The surface covered by this nanobody was a mostly helical patch on a bacterial DUF86 domain-containing protein, with a short loop alongside and a mix of nonpolar and charged side chains.

Target sequence: MKNDRAYLTHIQEAIESIGEYLEDVTYHKFASNKMMIDAVVRELEIVGEASNNLSDEFREKHPAIVWRKIKDMRNFLIHEYFGVNTKIVWSTCKEDLPELKKLIADLLDYLCRDISHPELKRPAL

Starting nanobody: EVQLVESGGGVVQPGGSLRLSCAASGFTFSEVAMSWVRQAPGKGPEWVSSIDPDSNLIMYADSVKGRFTISRDNSKNTLYLQMNSLRPEDTALYYCAKDSMFTLSTDRSSQGTLVTVSS

The predicted pose of the binder on its target:
Amino acid sequence: MKNDRAYLTHIQEAIESIGEYLEDVTYHKFASNKMMIDAVVRELEIVGEASNNLSDEFREKHPAIVWRKIKDMRNFLIHEYFGVNTKIVWSTCKEDLPELKKLIADLLDYLCRDISHPELKRPAL
Amino acid sequence: EVQLVESGGGVVQPGGSLRLSCAASGFTFSEVAMSWVRQAPGKGPEWVSSIDPDSNLIMYADSVKGRFTISRDNSKNTLYLQMNSLRPEDTALYYCAKDSMFTLSTDRSSQGTLVTVSS
């Protein structure tokens, strides 16, 4: 709906922040830096929060993103006691975020074109 | 070279059960999150379930929650999906993949195993 662009922008900004935090960082340096771990985890929580605030209609239209998994990831980061699994956080950021970043950018571009030409429908992707 | 080989599919009646297996090689299976994905005839892929390396994070699609159970045996490099109370809409090609936290896996190195639920 009208707020979906804002939430997608929040997701994009969080992904960009993680990229900045981890620029030229090795896993060893990441795993030994509690402040960096906490900063990255906070940005992943922002991704989860913004994803949950997207409209149901928007999420149903875009199933290439598995929104249910993003919700559960955030809940683990907030509700679980076993500590931060730094390997999973790292692999999520290095292996999975680039694909999400591309999809979010495409969705923002799609919404921009849709707003400029509201009478012209684009195929859903 | 990553190799994933699924087995255990077949034809069952509604309400029946099947157990799928996925044998993995070519990577350190015990360090990698894994998922099951299915593709019904004429439809796009649908995420089913995911499990992290230590089985501490387990997630299910709403459509299978309570009926399917994902598990792994790291000593055998094998991923499992126990499917109970099967329904006709569960008919699909099932394949395993290395998990992606945000998206459906695009790894197409495996054939999958066909599950057909018909009365």

Numbering ran sequentially along each chain, not by an antibody scheme. All structures and binding outcomes were predicted in silico, and none was measured.

At the start, the binder's CDR3 loop laid Met101 and Phe102 against the target's helices. Its Glu31, Asp62 and Asp99 formed salt bridges with target Lys87, Arg68 and Lys69, respectively. Each trial mutated the running best, initially this design.

Trial 1 made D54E+F102W, and predicted binding deteriorated sharply. Binder Asp54 had made no steady contact, whereas Phe102 had nestled among target Ile70, Met73, Thr92, Asp96, Leu97 and Leu100. The variant could not be placed reliably on the target. Tryptophan may have been too large for that pocket, though the two mutations were not separated.

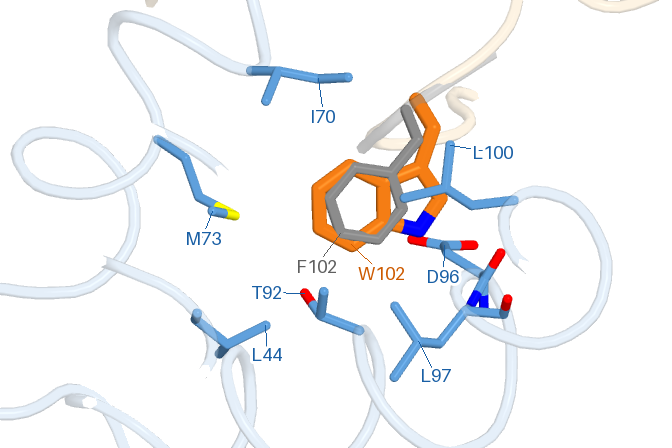
F102W among target Leu44, Ile70, Met73 and Leu100, with the old side chain gray, the new one orange and the target's residues blue. Here and below, any dashes link polar atoms that lie close in one sampled model; a bond that most other predictions lack is treated as absent in the text.

Carrying D54P+I58T+F102V in trial 2, the binder was predicted to bind far worse than the running best. No dependable complex emerged. Binder Ile58 had only grazed target Phe76, so the loss of the well-packed ring at 102 was the likelier cause, although either CDR2 mutation could have contributed.

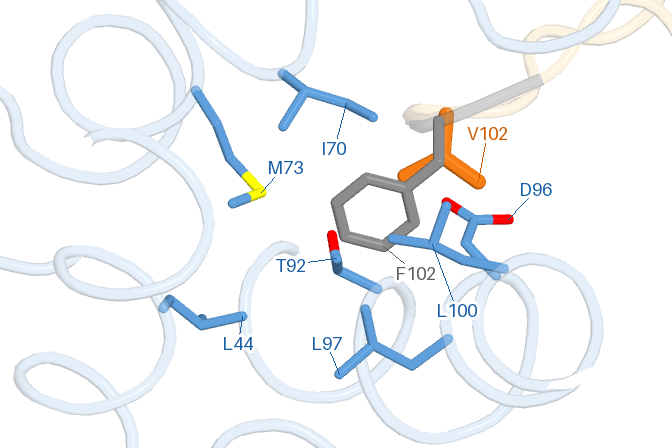
F102V with target Ile70, Met73, Thr92 and Leu97.

With M59Y+L104R in trial 3, computed affinity fell steeply. Binder Met59 had rested on target Lys69 and Asp72, and binder Leu104 on target Val66. The variant had no trustworthy binding geometry. A rigid ring replacing flexible methionine, or a charge replacing nonpolar leucine, could each have spoiled the fit.

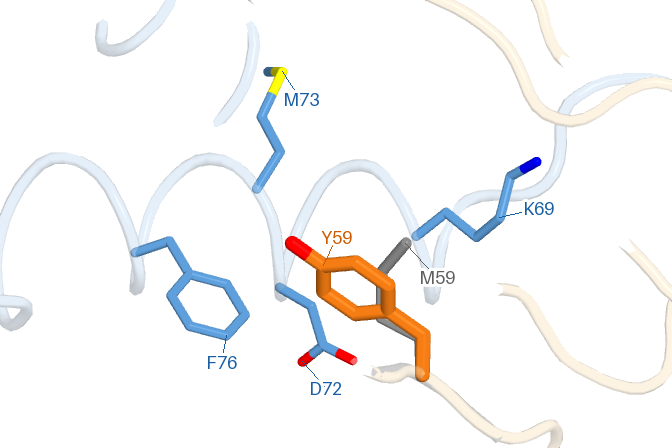
M59Y near target Lys69, Asp72, Met73 and Phe76, with the variant overlaid on the earlier design's pose.

When trial 4 introduced E31R+N56S+F102Y, modelled binding weakened greatly. Again the binder's placement was uncertain. Arginine reversed the charge that had paired with target Lys87, serine shortened a side chain that had touched target Phe82, and tyrosine brought a hydroxyl to a largely nonpolar pocket. Their individual costs were not resolved.

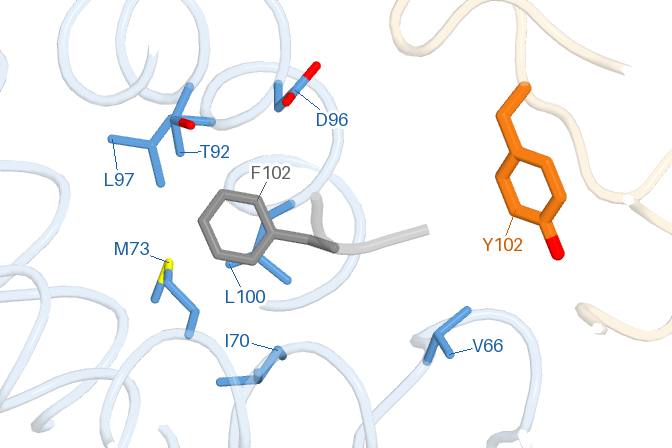
F102Y near target Val66, Ile70, Met73 and Leu100, with the variant overlaid on the earlier design's pose.

The takeaway for N56G in trial 5 was that predicted binding held steady. Glycine gave up the contact between binder Asn56 and target Phe82, which suggested that this CDR2 contact was worth little. The starting design remained the running best.

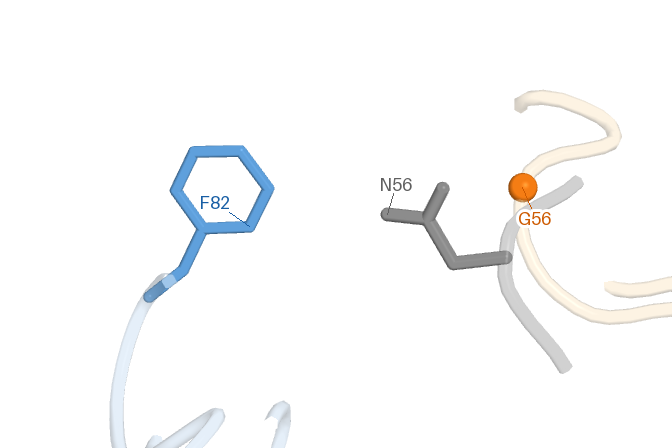
N56G beside target Phe82.

With S50P+T106N in trial 6, the binder was expected to bind worse than the running best. Binder Ser50 had brushed target Lys69, and proline leaned on target Phe76 instead, while binder Met59 lost its own contact with that lysine. Position 106 made no stable contact in either form. Proline may have distorted the strand leading into CDR2, but it was not tested alone.

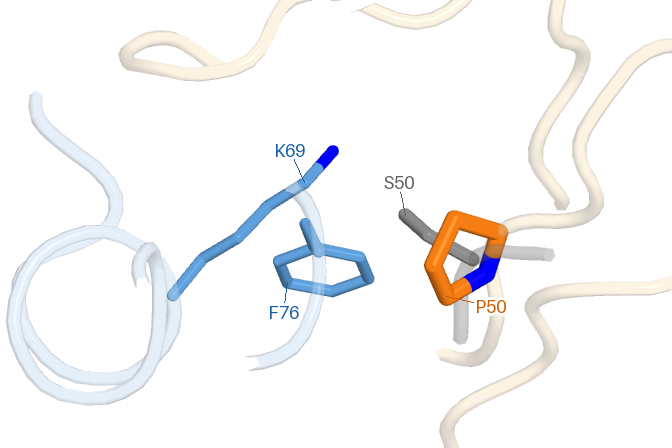
S50P with target Lys69 and Phe76.

With E31W in trial 7, predicted affinity fell. This CDR1 position lost its salt bridge to target Lys87, and tryptophan found no lasting partner. Binder Asn56 also came away from target Phe82. An acid apparently suited the lysine's neighbourhood better than a bulky ring did.

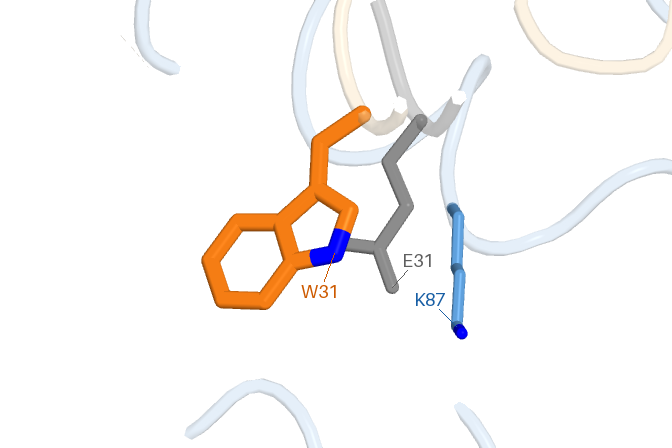
E31W beside target Lys87.

When E31D was introduced in trial 8, computed binding stayed about the same. Aspartate, though one carbon shorter, still formed the salt bridge to target Lys87. Together with the previous trial, this suggested that charge mattered more than reach. The mutation was not kept.

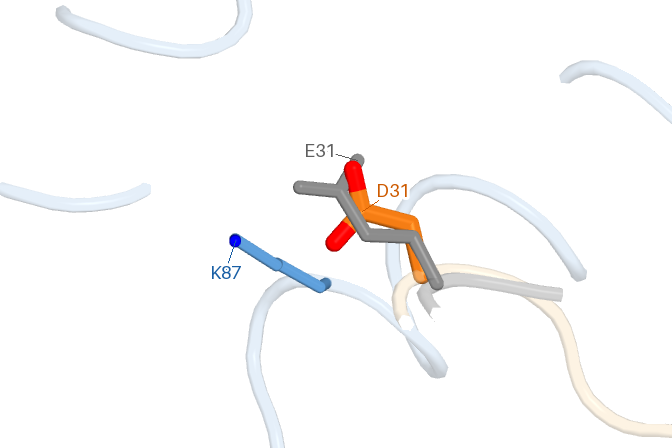
E31D beside target Lys87.

For S100N in trial 9, the result was improved predicted binding. This CDR3 residue retained its backbone hydrogen bond to target Lys69, and the larger side chain now also lay against target Asp96. That added contact plausibly explained the gain, and the variant became the running best.

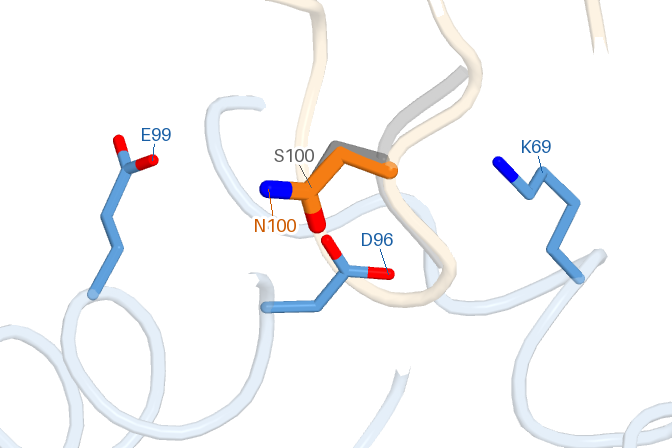
S100N with target Lys69, Asp96 and Glu99.

Carrying P53W+N56Q in trial 10, the binder was modelled to bind like the running best. Tryptophan kept proline's contact with target Ile88 and extended to target Lys87, while glutamine lost asparagine's faint touch on target His79. A backbone hydrogen bond also appeared between binder Leu104 and target Ala64. The added contacts brought no net benefit, and the pair was set aside.

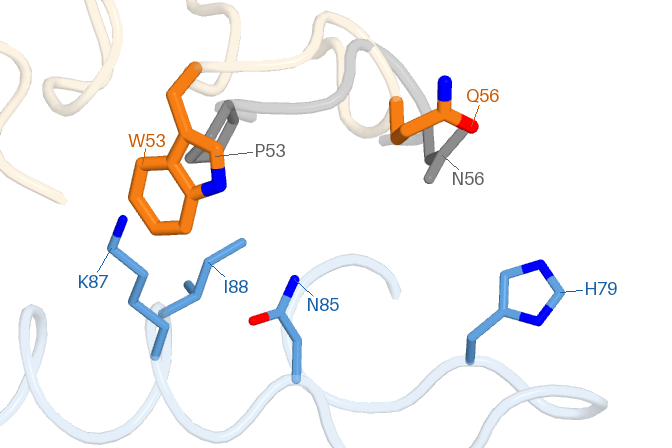
P53W+N56Q with target His79, Asn85, Lys87 and Ile88.

With A33V+N56I+S105P in trial 11, predicted affinity rose. In CDR1, valine kept alanine's contact with target Phe76 and also reached target Ile88. Binder Ile56 settled against target His79 and Phe82, where asparagine had only skimmed the histidine. Position 105 had no steady contact before or after. Extra nonpolar packing was a reasonable explanation, though no single mutation could be credited. All three were carried forward.

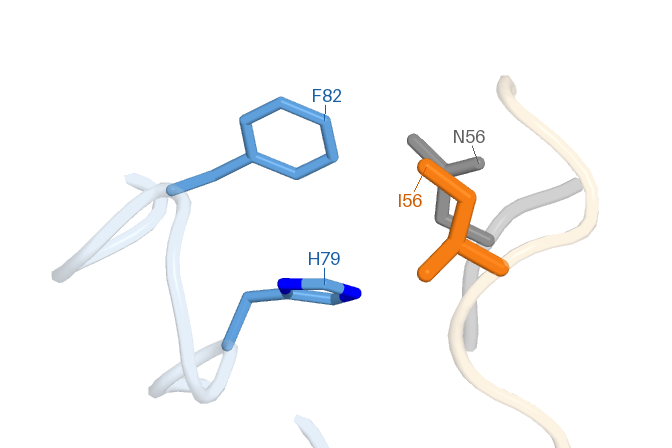
N56I beside target His79 and Phe82.

When trial 12 introduced V33I+S50K+D99S, modelled binding weakened severely. Isoleucine kept valine's partners, and lysine pressed on target Phe76, which serine had only brushed. The salt bridge from binder position 99 to target Lys69 disappeared. Binder Trp47 left target Val66, and binder Ile56 left target His79 and Phe82; new contacts with target Asn75 and Ala64 did not compensate. Removing an acid while adding a positive charge near target Lys69 was probably unfavorable.

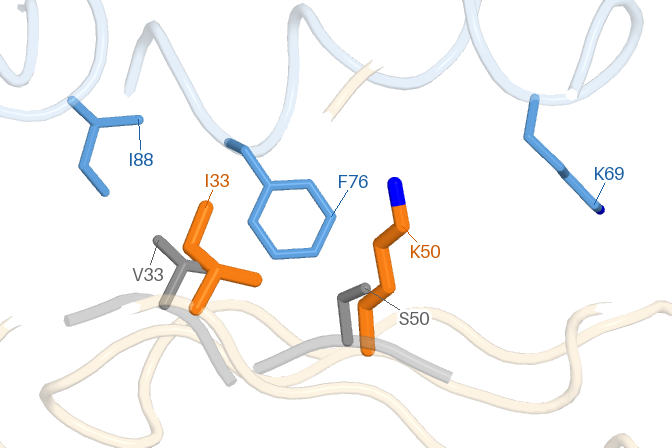
V33I+S50K with target Lys69, Phe76 and Ile88.

Trial 13 tested P53R, and predicted binding deteriorated. A glancing contact with target Ile88 gave way to an equally light one with target Lys87. Binder Val33 also lost target Ile88, and binder Ile56 lost target His79. Repulsion between arginine and lysine may have loosened this side of the interface.

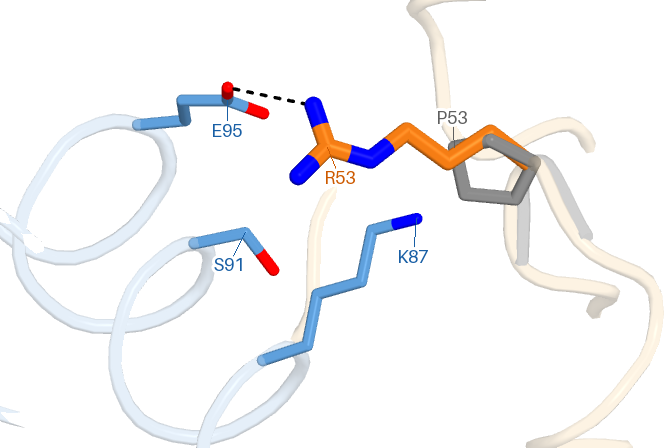
P53R near target Lys87, Ser91 and Glu95, with the old binder overlaid on the new pose.

Carrying F102V alone in trial 14, the binder was predicted to bind far worse than the running best. Valine preserved the backbone hydrogen bond with target Val66 and still touched target Ile70, Asp96 and Leu100, but no longer reached Met73, Thr92 or Leu97. Binder Ile56, Asp62 and Met101 lost contacts too. The pocket appeared underfilled, a defect that could also have accounted for trial 2.

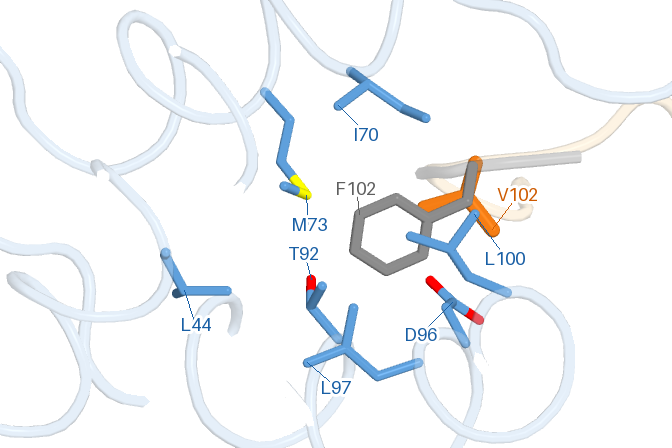
F102V with target Ile70, Met73, Thr92, Asp96, Leu97 and Leu100.

With T103V in trial 15, computed affinity stayed where it was. Swapping a hydroxyl for a methyl removed the hydrogen bond to target Glu99, but kept the packing there and added some with target Leu103. Binder Leu104 gained a backbone hydrogen bond with target Ala64, while binder Ile56 lost target His79. Gains and losses seemed to cancel, and threonine was retained.

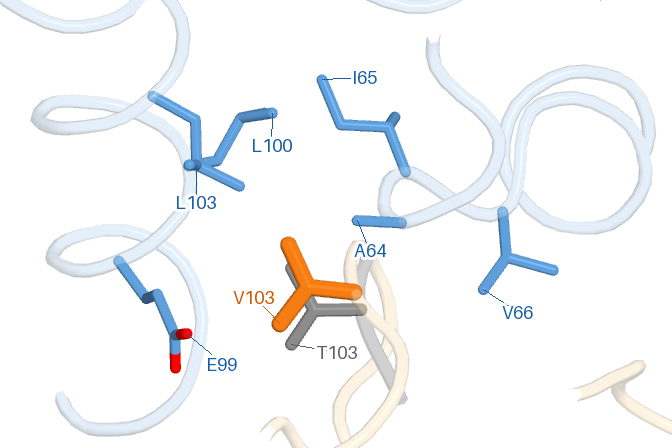
T103V with target Ala64, Val66, Glu99 and Leu103.

When V33F+P53Q was introduced in trial 16, predicted binding improved greatly. Binder Phe33 stayed on target Ile88 and exchanged target Phe76 for Ser91. Where proline had hardly engaged, binder Gln53 lay along target Lys87 and hydrogen-bonded to target Ser91. Elsewhere, binder Asp54 gained a salt bridge with target Lys87, binder Trp47 met target Arg68, and binder Ile56 moved from target His79 and Phe82 to Phe76. The pair seemed to reseat CDR1 and CDR2 against the helix, and both mutations were kept, their separate shares unknown.

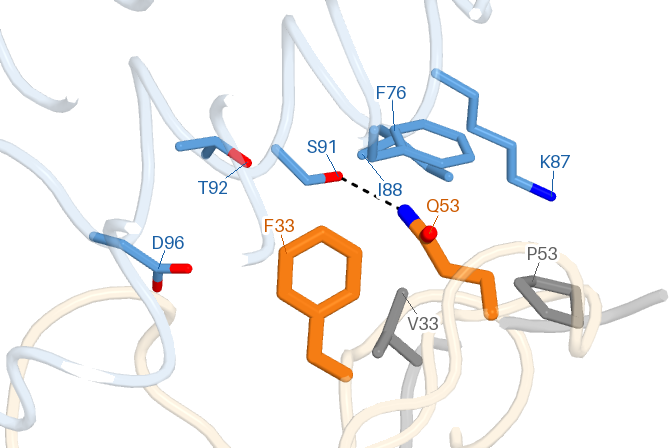
V33F+P53Q with target Phe76, Lys87, Ile88 and Ser91.

The best design overall carried A33F+P53Q+N56I+S100N+S105P relative to the start. It was predicted to bind far better than the starting nanobody, with a confidently modelled interface.

Final sequence: EVQLVESGGGVVQPGGSLRLSCAASGFTFSEVFMSWVRQAPGKGPEWVSSIDQDSILIMYADSVKGRFTISRDNSKNTLYLQMNSLRPEDTALYYCAKDNMFTLPTDRSSQGTLVTVSS

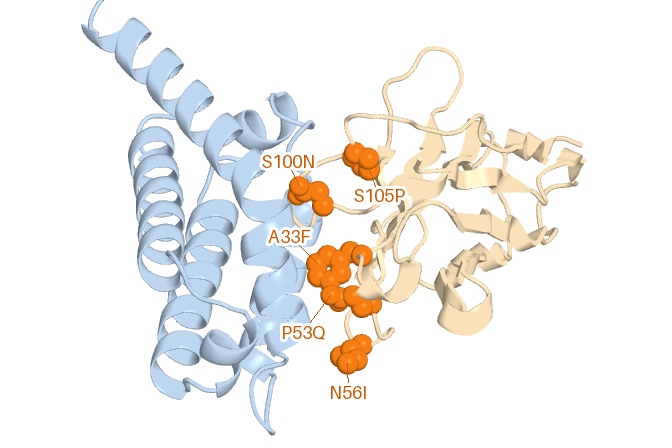
The whole final complex, with the target pale blue, the binder pale orange and the side chains that differ from the start as orange spheres.

The predictions favored a binder anchored by phenylalanine at 102, in the pocket lined by target Ile70, Met73, Leu97 and Leu100. Beside it, they favored asparagine over serine at 100, against target Asp96. The best design also kept Met101, an acid at 99 facing target Lys69, another at 62 facing target Arg68, and nonpolar side chains at 47, 59 and 104, although none of these was tested alone.

Around target Phe76, Lys87, Ile88 and Ser91, the preferred combination was an aromatic ring at binder position 33, a neutral hydrogen-bonding side chain at 53 and a branched nonpolar one at 56. An acid near target Lys87 recurred, supplied by binder position 31 at the start and 54 at the end. Binder position 103 accepted either threonine or valine.

The predictions argued against valine at 102, arginine at 53 and tryptophan at 31. On the weaker evidence of combined mutations, they also disfavored larger rings at 102, proline or lysine at 50, loss of the acid at 99, and tyrosine at 59 together with arginine at 104.